# Tuning a minibinder against a YgjP-like metallopeptidase domain

The surface this binder covers has two parts: an exposed strand with its neighbouring helix, and a helical patch where hydrophobic side chains lie among charged ones. The target is a YgjP-like metallopeptidase domain-containing protein from the Parcubacteria group, and the 89-residue binder meets it with a short strand and two helices.

Target sequence: MRLTVHADGRVVVTMPRGMSPAYAMRFAQARSQWIADKVAYFQRKPKPLLLSANKRDYRQYKDAALDLARQRLAFFNVIYRLAFHSVTIGNQKTRWGSCSKKGNVSFSYRIALLPPRYADYIVVHELCHLKEMNHSQKFWDLVSLAVPNYRDIRKALKNA

Starting binder: YREVELSSQQVSQIIELAEERRRLNKEYNIVRDAKADLRRRLIRIMRSPNFNYERFKRLIEALRALDKLEPELRRALEEINEYIRAQAQ

Structure prediction before any mutation:
């Protein structure tokens, strides 16, 4: 029995004629990670990092970035339990996110293009601004509750 | 032999299964790393001659939140791994 993932995303199971075709889905599910990796490999995009923000990329990734931000805020807010007024996605070029004193949290659509650990740091960073507006030691103590390795991530993002 | 092509919906379900497993595993690792760091910091605070109760309280509350979350993530990850393993039989 063989599993083939095509460049266009089609998944084909080659199986003995005597075997029920009902097993094809089960066989593929048992190899779900391999299928996902192959589909992702064929769908990989050119490196969009360091490109200037533009309205077309903003429109393309805005909804994915909003879903990501909401999901990650909900996850980390298990620790922080901080109230926020709104979450928005913008087309910021020079910042990854911001947080107002009123609790309006904003993120660049570019968070959807980052490796997950960097997006998570940015989300935690803005979430912690709900309690500490300045980058004081108290602020970094808060960030470290969920992201103890934040120094390494900060350094990597500064060099991007 | 014959070829069985999975539908677009079936392929999407397979990818969602793999992505959910990957997400749960990453979240579990985040929680484990954070708990380990909080425990080390608590030990240092308790040994410090300048005990800071507010910092201690903050670390304990964070650790309690993570202690509640970890078994939920572990259980979800075990269930998805068991489901995947059962499909190979």
């Amino acid at each position: 029995m063989r599993l083939t993932v095509h460049a266009d995303g089609r998944v084909v199971v080659t199986m003995p004629r005597g075997m029920s075709p009902a097993y094809a889905m089960r066989f593929a599910q048992a190899r779900s990670q391999w299928i996902a990796d192959k589909v992702a490999y064929f769908q990989r995009k050119p490196k969009p990092l360091l490109l200037s923000a533009n309205k077309r990329d903003y429109r393309q990734y805005k909804d994915a970035a909003l879903d990501l931000a909401r999901q990650r805020l909900a996850f980390f807010n298990v620790i922080y339990r901080l109230a926020f007024h709104s979450v928005t996605i913008g087309n910021q070029k020079t910042r990854w996110g911001s947080c107002s004193k009123k609790g309006n949290v904003s993120f660049s659509y570019r968070i959807a293009l980052l490796p997950p650990r960097y997006a998570d740091y940015i989300v935690v960073h803005e979430l912690c601004h709900l309690k500490e507006m300045n980058h004081s030691q108290k602020f970094w103590d808060l960030v470290s509750l969920a992201v103890p390795n934040y120094r390494d991530i900060r350094k990597a993002l500064k060099n991007a | 032999y014959r070829e069985v092509e999975l539908s677009s919906q079936q392929v999407s379900q397979i990818i969602e299964l793999a992505e959910e497993r990957r997400r749960l595993n990453k979240e579990y690792n985040i929680v484990r790393d954070a708990k380990a760091d909080l425990r080390r910091r608590l030990i240092r605070i308790m040994r410090s001659p300048n005990f800071n109760y507010e910092r201690f309280k903050r670390l304990i509350e964070a650790l309690r939140a993570l202690d509640k979350l970890e078994p939920e993530l572990r259980r979800a990850l075990e269930e998805i791994n068991e489901y995947i393993r059962a499909q190979a039989q």

All structures here, and all gains, losses and ties, are computed estimates rather than measurements. Each trial alters the best design so far, called the parent, and is compared with it. Changes are always in the binder.

## Trial 1: E19Q and E27W

In the first helix, E19 has no steady partner, while E27 forms a salt bridge with target R72 and rests against F75. What follows when they become glutamine and tryptophan?

Prediction: The variant scores far below the parent and cannot be placed reliably on the target. Tryptophan may be too bulky here, though the two changes cannot be separated.

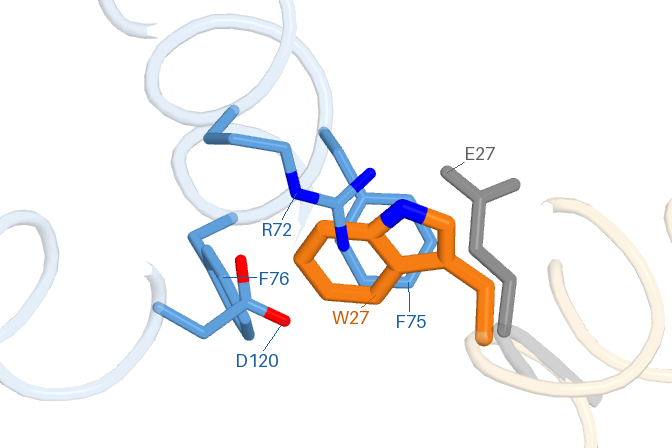
E27W, laid onto the parent's pose, with the old side chain gray, the new one orange and target R72, F75, F76 and D120 blue. Only one of the repeated predictions is pictured each time, with dashes for its possible hydrogen bonds; the text goes by what most predictions agree on, which may be fewer bonds.

## Trial 2: L69R and I84V

In the second helix, L69 touches target F75 and I84 touches target A30. How do arginine and valine fare in their places?

Prediction: There is a large predicted loss, and the binding arrangement becomes uncertain. A charge on a hydrophobic patch could be costly, as could the shorter reach of valine.

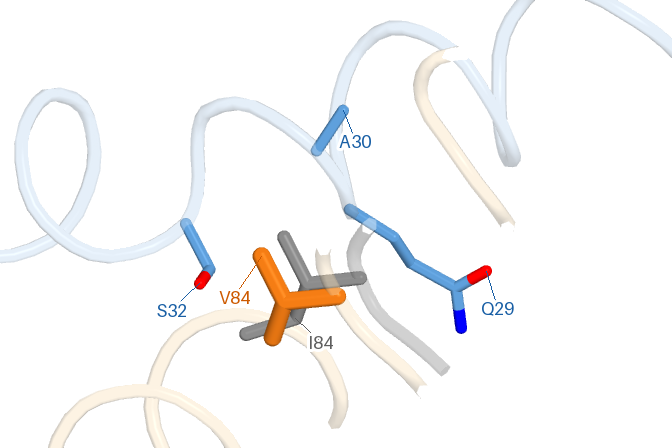
I84V beside target Q29, A30 and S32.

## Trial 3: E27N

What if E27, the partner of target R72 and F75, becomes a shorter, neutral asparagine?

Prediction: The variant scores about level with the parent, which stays. N27 hydrogen-bonds to target R72 and still touches F75, now joined by binder V31. A salt bridge here appears replaceable.

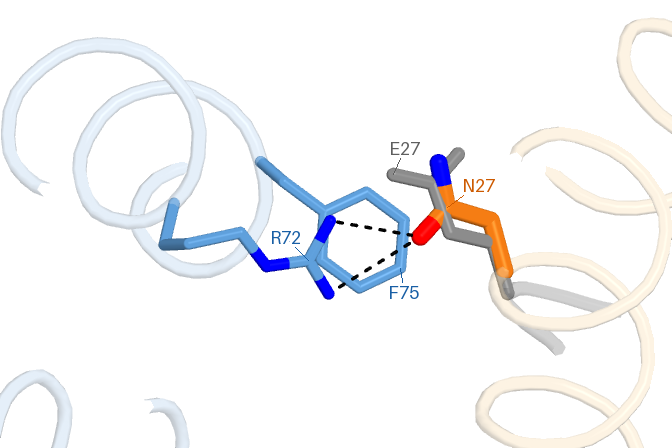
E27N with target R72 and F75.

## Trial 4: R2K and A18P

Strand residue R2 hydrogen-bonds to the target backbone at M15 and M19 and touches P21. First-helix A18 lies against target S32 and Q33. What do lysine and proline do here?

Prediction: The modelled interaction gets weaker. K2 keeps both bonds and adds one to target R17, while P18 also reaches target A36. Elsewhere, contacts come and go. Proline may strain the helix, but it is not tested alone.

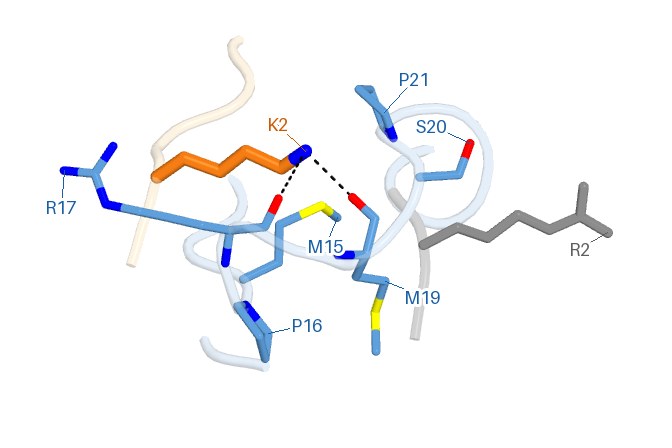
R2K near target M15, R17, M19 and P21, with the old binder laid onto the new pose.

## Trial 5: E27D

Aspartate keeps the charge of E27 but is one carbon shorter. How does it suit target R72 and F75?

Prediction: It comes out ahead, and E27D is carried forward. D27 has the same salt bridge and aromatic neighbour, so the contacts do not explain the gain. Perhaps the shorter side chain gives up less freedom on binding.

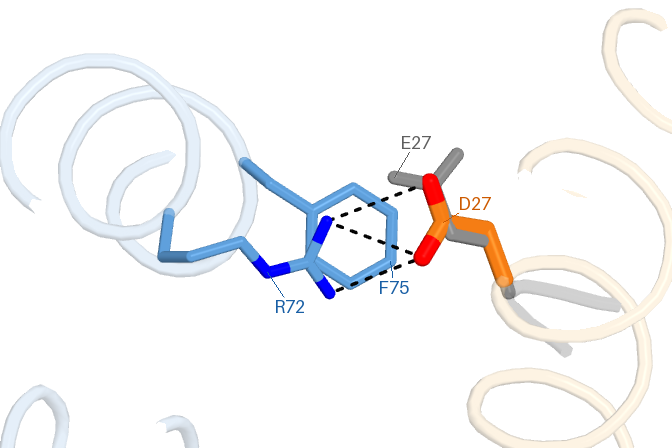
E27D with target R72 and F75.

## Trial 6: R2Q

In this parent, R2 pairs its backbone with target M15 and leans on R17. What does glutamine do there?

Prediction: The result is roughly a tie, and the parent stays. Q2 keeps the pairing and hydrogen-bonds to the target backbone at P16 and M19, suggesting that positive charge is dispensable here.

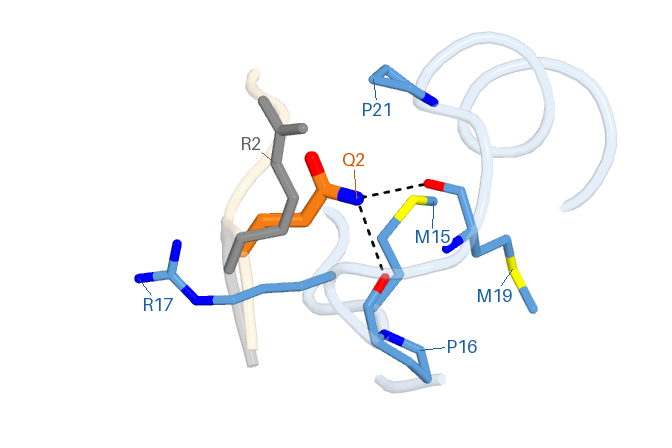
R2Q among target M15, P16, R17 and M19.

## Trial 7: V4F and Q10E

Strand residue V4 pairs with target V13 and touches M15 and A24, while first-helix Q10 meets target M25. What comes of phenylalanine and glutamate?

Prediction: The modelled interaction holds about steady, and neither change is kept. F4 additionally reaches target P21 and E10 stays on M25, but binder L6 loses target A24. These shifts may cancel.

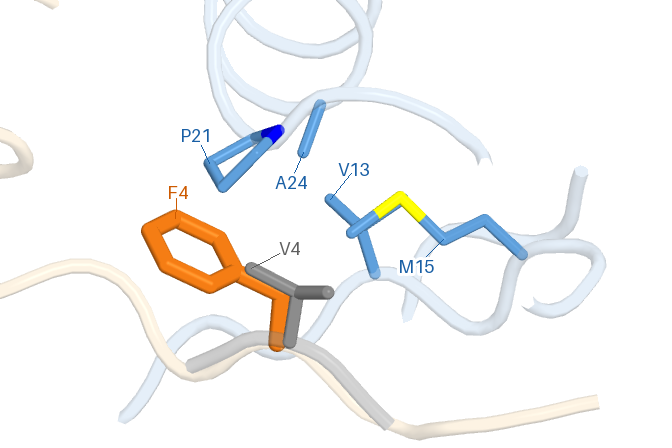
V4F with target V13, M15, P21 and A24.

## Trial 8: V4A and I15M

Suppose V4, against target M15 and A24, shrinks to alanine, while first-helix I15, against target V39, becomes methionine?

Prediction: There is no clear gain or loss, so the parent stays. A4 retains only its backbone pairing, while binder M15 spans target A36 and V39. Packing added at one site may offset packing removed at the other.

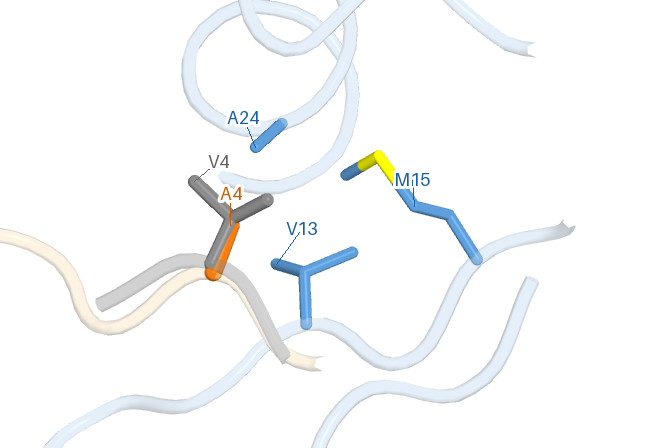
V4A with target V13, M15 and A24.

## Trial 9: I14T and Q87S

First-helix I14 nestles among target M25, A28, Q29, S32 and I35. Second-helix Q87 meets target R26, Q29 and A30. How do small polar replacements compare?

Prediction: They perform about equally in silico and are not kept. T14 holds only target S32 and I35, while S87 keeps its neighbours. A new contact between binder L17 and target Q29 may compensate.

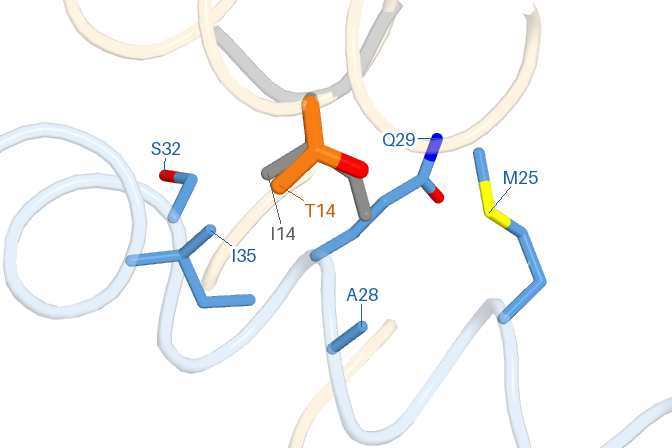
I14T among target M25, A28, Q29, S32 and I35.

## Trial 10: I14L and R23K

What if I14 becomes leucine in that same niche, and first-helix R23, which only grazes target Q71, becomes lysine?

Prediction: The variant scores close to the parent, which stays. L14 loses target I35 but keeps its other neighbours, and K23 has no steady partner. Position 14 seems to accept several shapes.

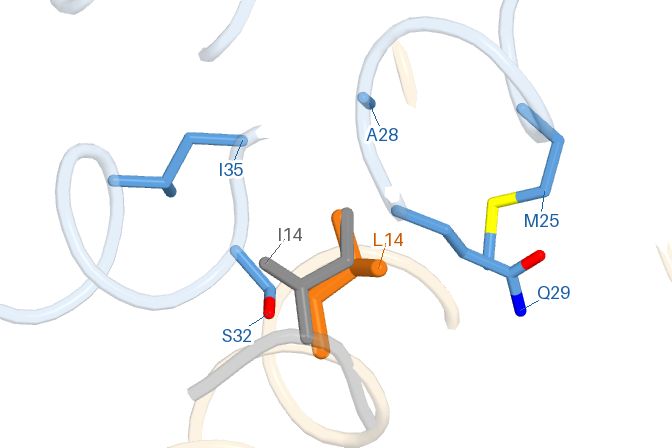
I14L among target M25, A28, Q29, S32 and I35.

## Trial 11: R41H and I84L

First-helix R41 hydrogen-bonds to target S144, and I84 rests on target A30. What happens with histidine and leucine?

Prediction: The variant underperforms by a wide margin in silico. H41 has no steady contact, L84 only brushes target Q29 and S32, and binder R58 loses its salt bridge to target D141. Histidine may be too short to replace arginine, although leucine could share the blame.

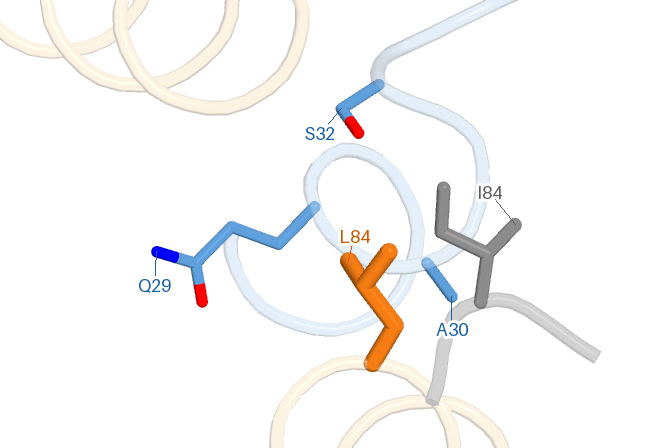
I84L beside target Q29, A30 and S32.

## Trial 12: E3K and L38M

Strand residue E3 lies against target V12, and first-helix L38 skims target L145. How do a charge reversal and a methionine play out?

Prediction: The pair comes out behind. K3 keeps target V12 and M38 reaches target I79, but the bridge from binder R58 to target D141 disappears amid other shifts. That rearrangement, or added positive charge near target R10, may be responsible.

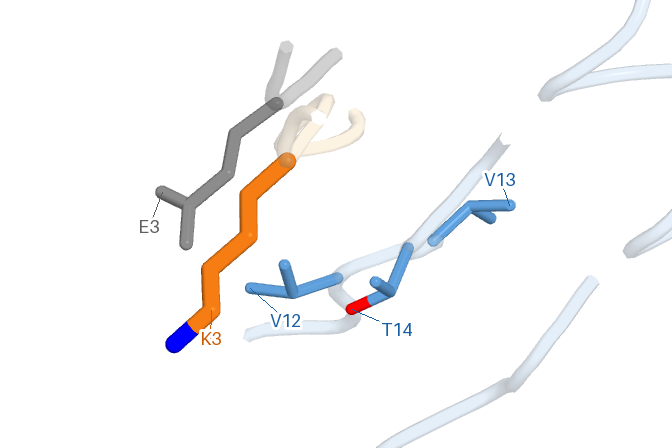
E3K beside target V12, V13 and T14.

## Trial 13: V4F and R58F

V4 touches target M15 and A24, while second-helix R58 forms a salt bridge with target D141 and touches L145. What if both become phenylalanine?

Prediction: The variant outperforms the parent in silico, and both changes are carried forward. F4 adds target P21. F58 trades the bridge for packing against target Y80, L142 and L145, and binder R41 gains a bond to the backbone of target D141. An aromatic ring plausibly suits this hydrophobic patch. The tie in trial 7, which includes V4F, hints at R58F, but neither change is isolated.

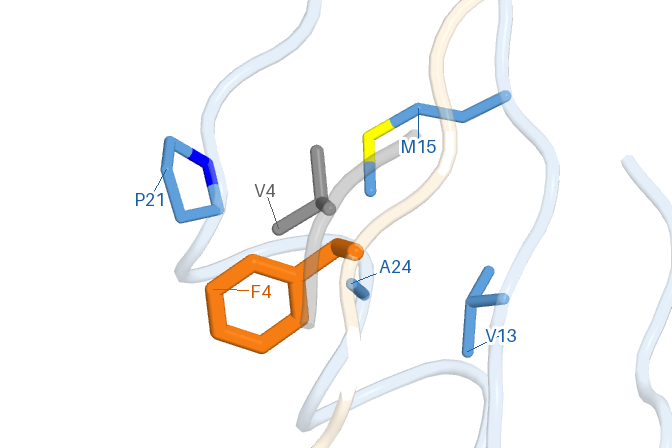
V4F against target V13, M15, P21 and A24.

## Trial 14: R22A and R41H

First-helix R22 forms a salt bridge with target D37, and R41 now engages target D141, S144 and L145. What do alanine and histidine bring?

Prediction: They bring a predicted loss. A22 has no steady partner and H41 just grazes target L145, although binder E61 gains a salt bridge to target R81. The reach and charge of one or both arginines probably matter.

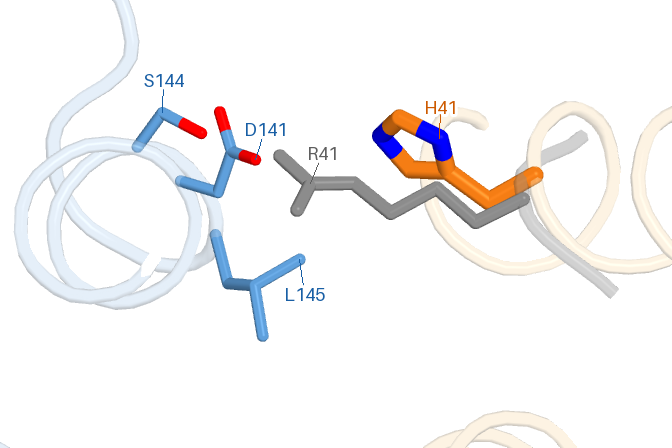
R41H with target D141, S144 and L145.

## Trial 15: I84F

How does an aromatic ring do in place of I84, which touches target A30?

Prediction: The score hardly moves, and the parent stays. F84 lies against target Q29 and S32, while binder I14 loses target M25 and A28. The ring seems merely to redistribute packing.

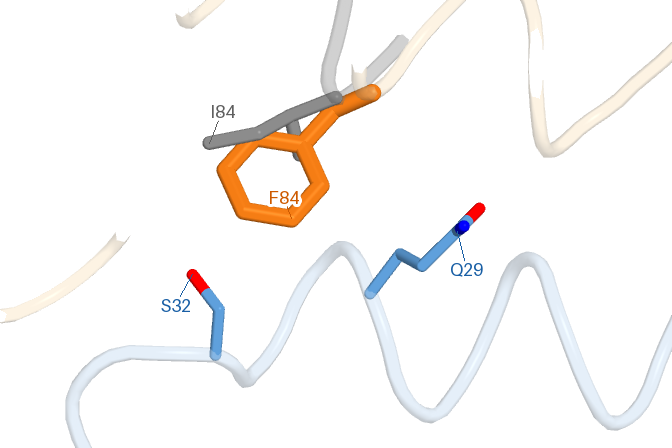
I84F near target Q29 and S32, with the old binder laid onto the new pose.

## Trial 16: R22A and E61L

R22 bridges to target D37, and second-helix E61 lightly touches target R81. What results from alanine and leucine?

Prediction: The modelled interaction gets much weaker. A22 only brushes target Q33, and L61 has no steady partner. Both variants containing R22A fall behind, suggesting that its bridge matters. The larger drop here may reflect also removing an acid near target R81.

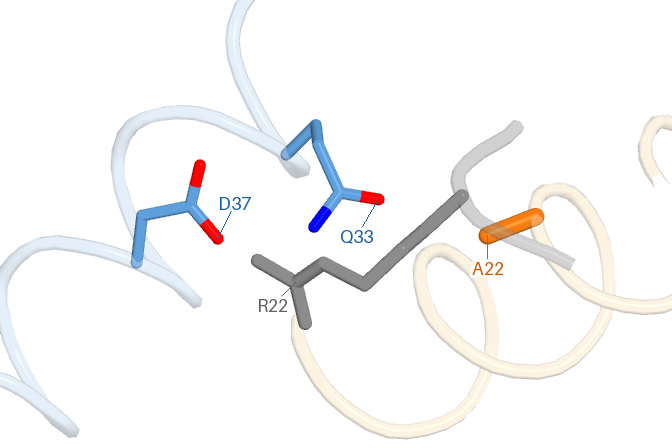
R22A with target Q33 and D37.

## Which design comes out on top?

The design from trial 13, carrying V4F, E27D and R58F, scores far above the start, and its interface is predicted with confidence.

Final binder: YREFELSSQQVSQIIELAEERRRLNKDYNIVRDAKADLRRRLIRIMRSPNFNYERFKFLIEALRALDKLEPELRRALEEINEYIRAQAQ

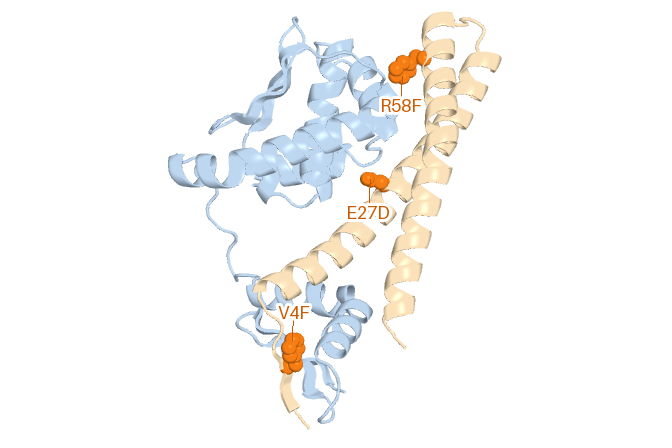
The final complex, with the target pale blue, the binder pale orange and side chains that differ from the start as orange spheres.

## What does this target want from a binder?

The predictions favor a binder whose backbone at positions 2, 4 and 6 pairs with target M15, V13 and V11. In the best design, F4, I14 and I15 supply hydrophobic packing nearby, though positions 2, 4 and 14 each tolerate alternatives. Arginine appears preferred at 22, opposite target D37.

On the helical patch, they favor a short acid at 27 beside target R72 and F75. The best design also has an aromatic ring at 58 against target Y80, L142 and L145, and a long hydrogen-bond donor, R41, reaching target D141 and S144.

The predictions argue against tryptophan at 27, proline at 18, arginine at 69, shortening R22 or R41, and removing the acids at 3 and 61. Each of these warnings rests on paired changes, so the individual culprits remain inferences.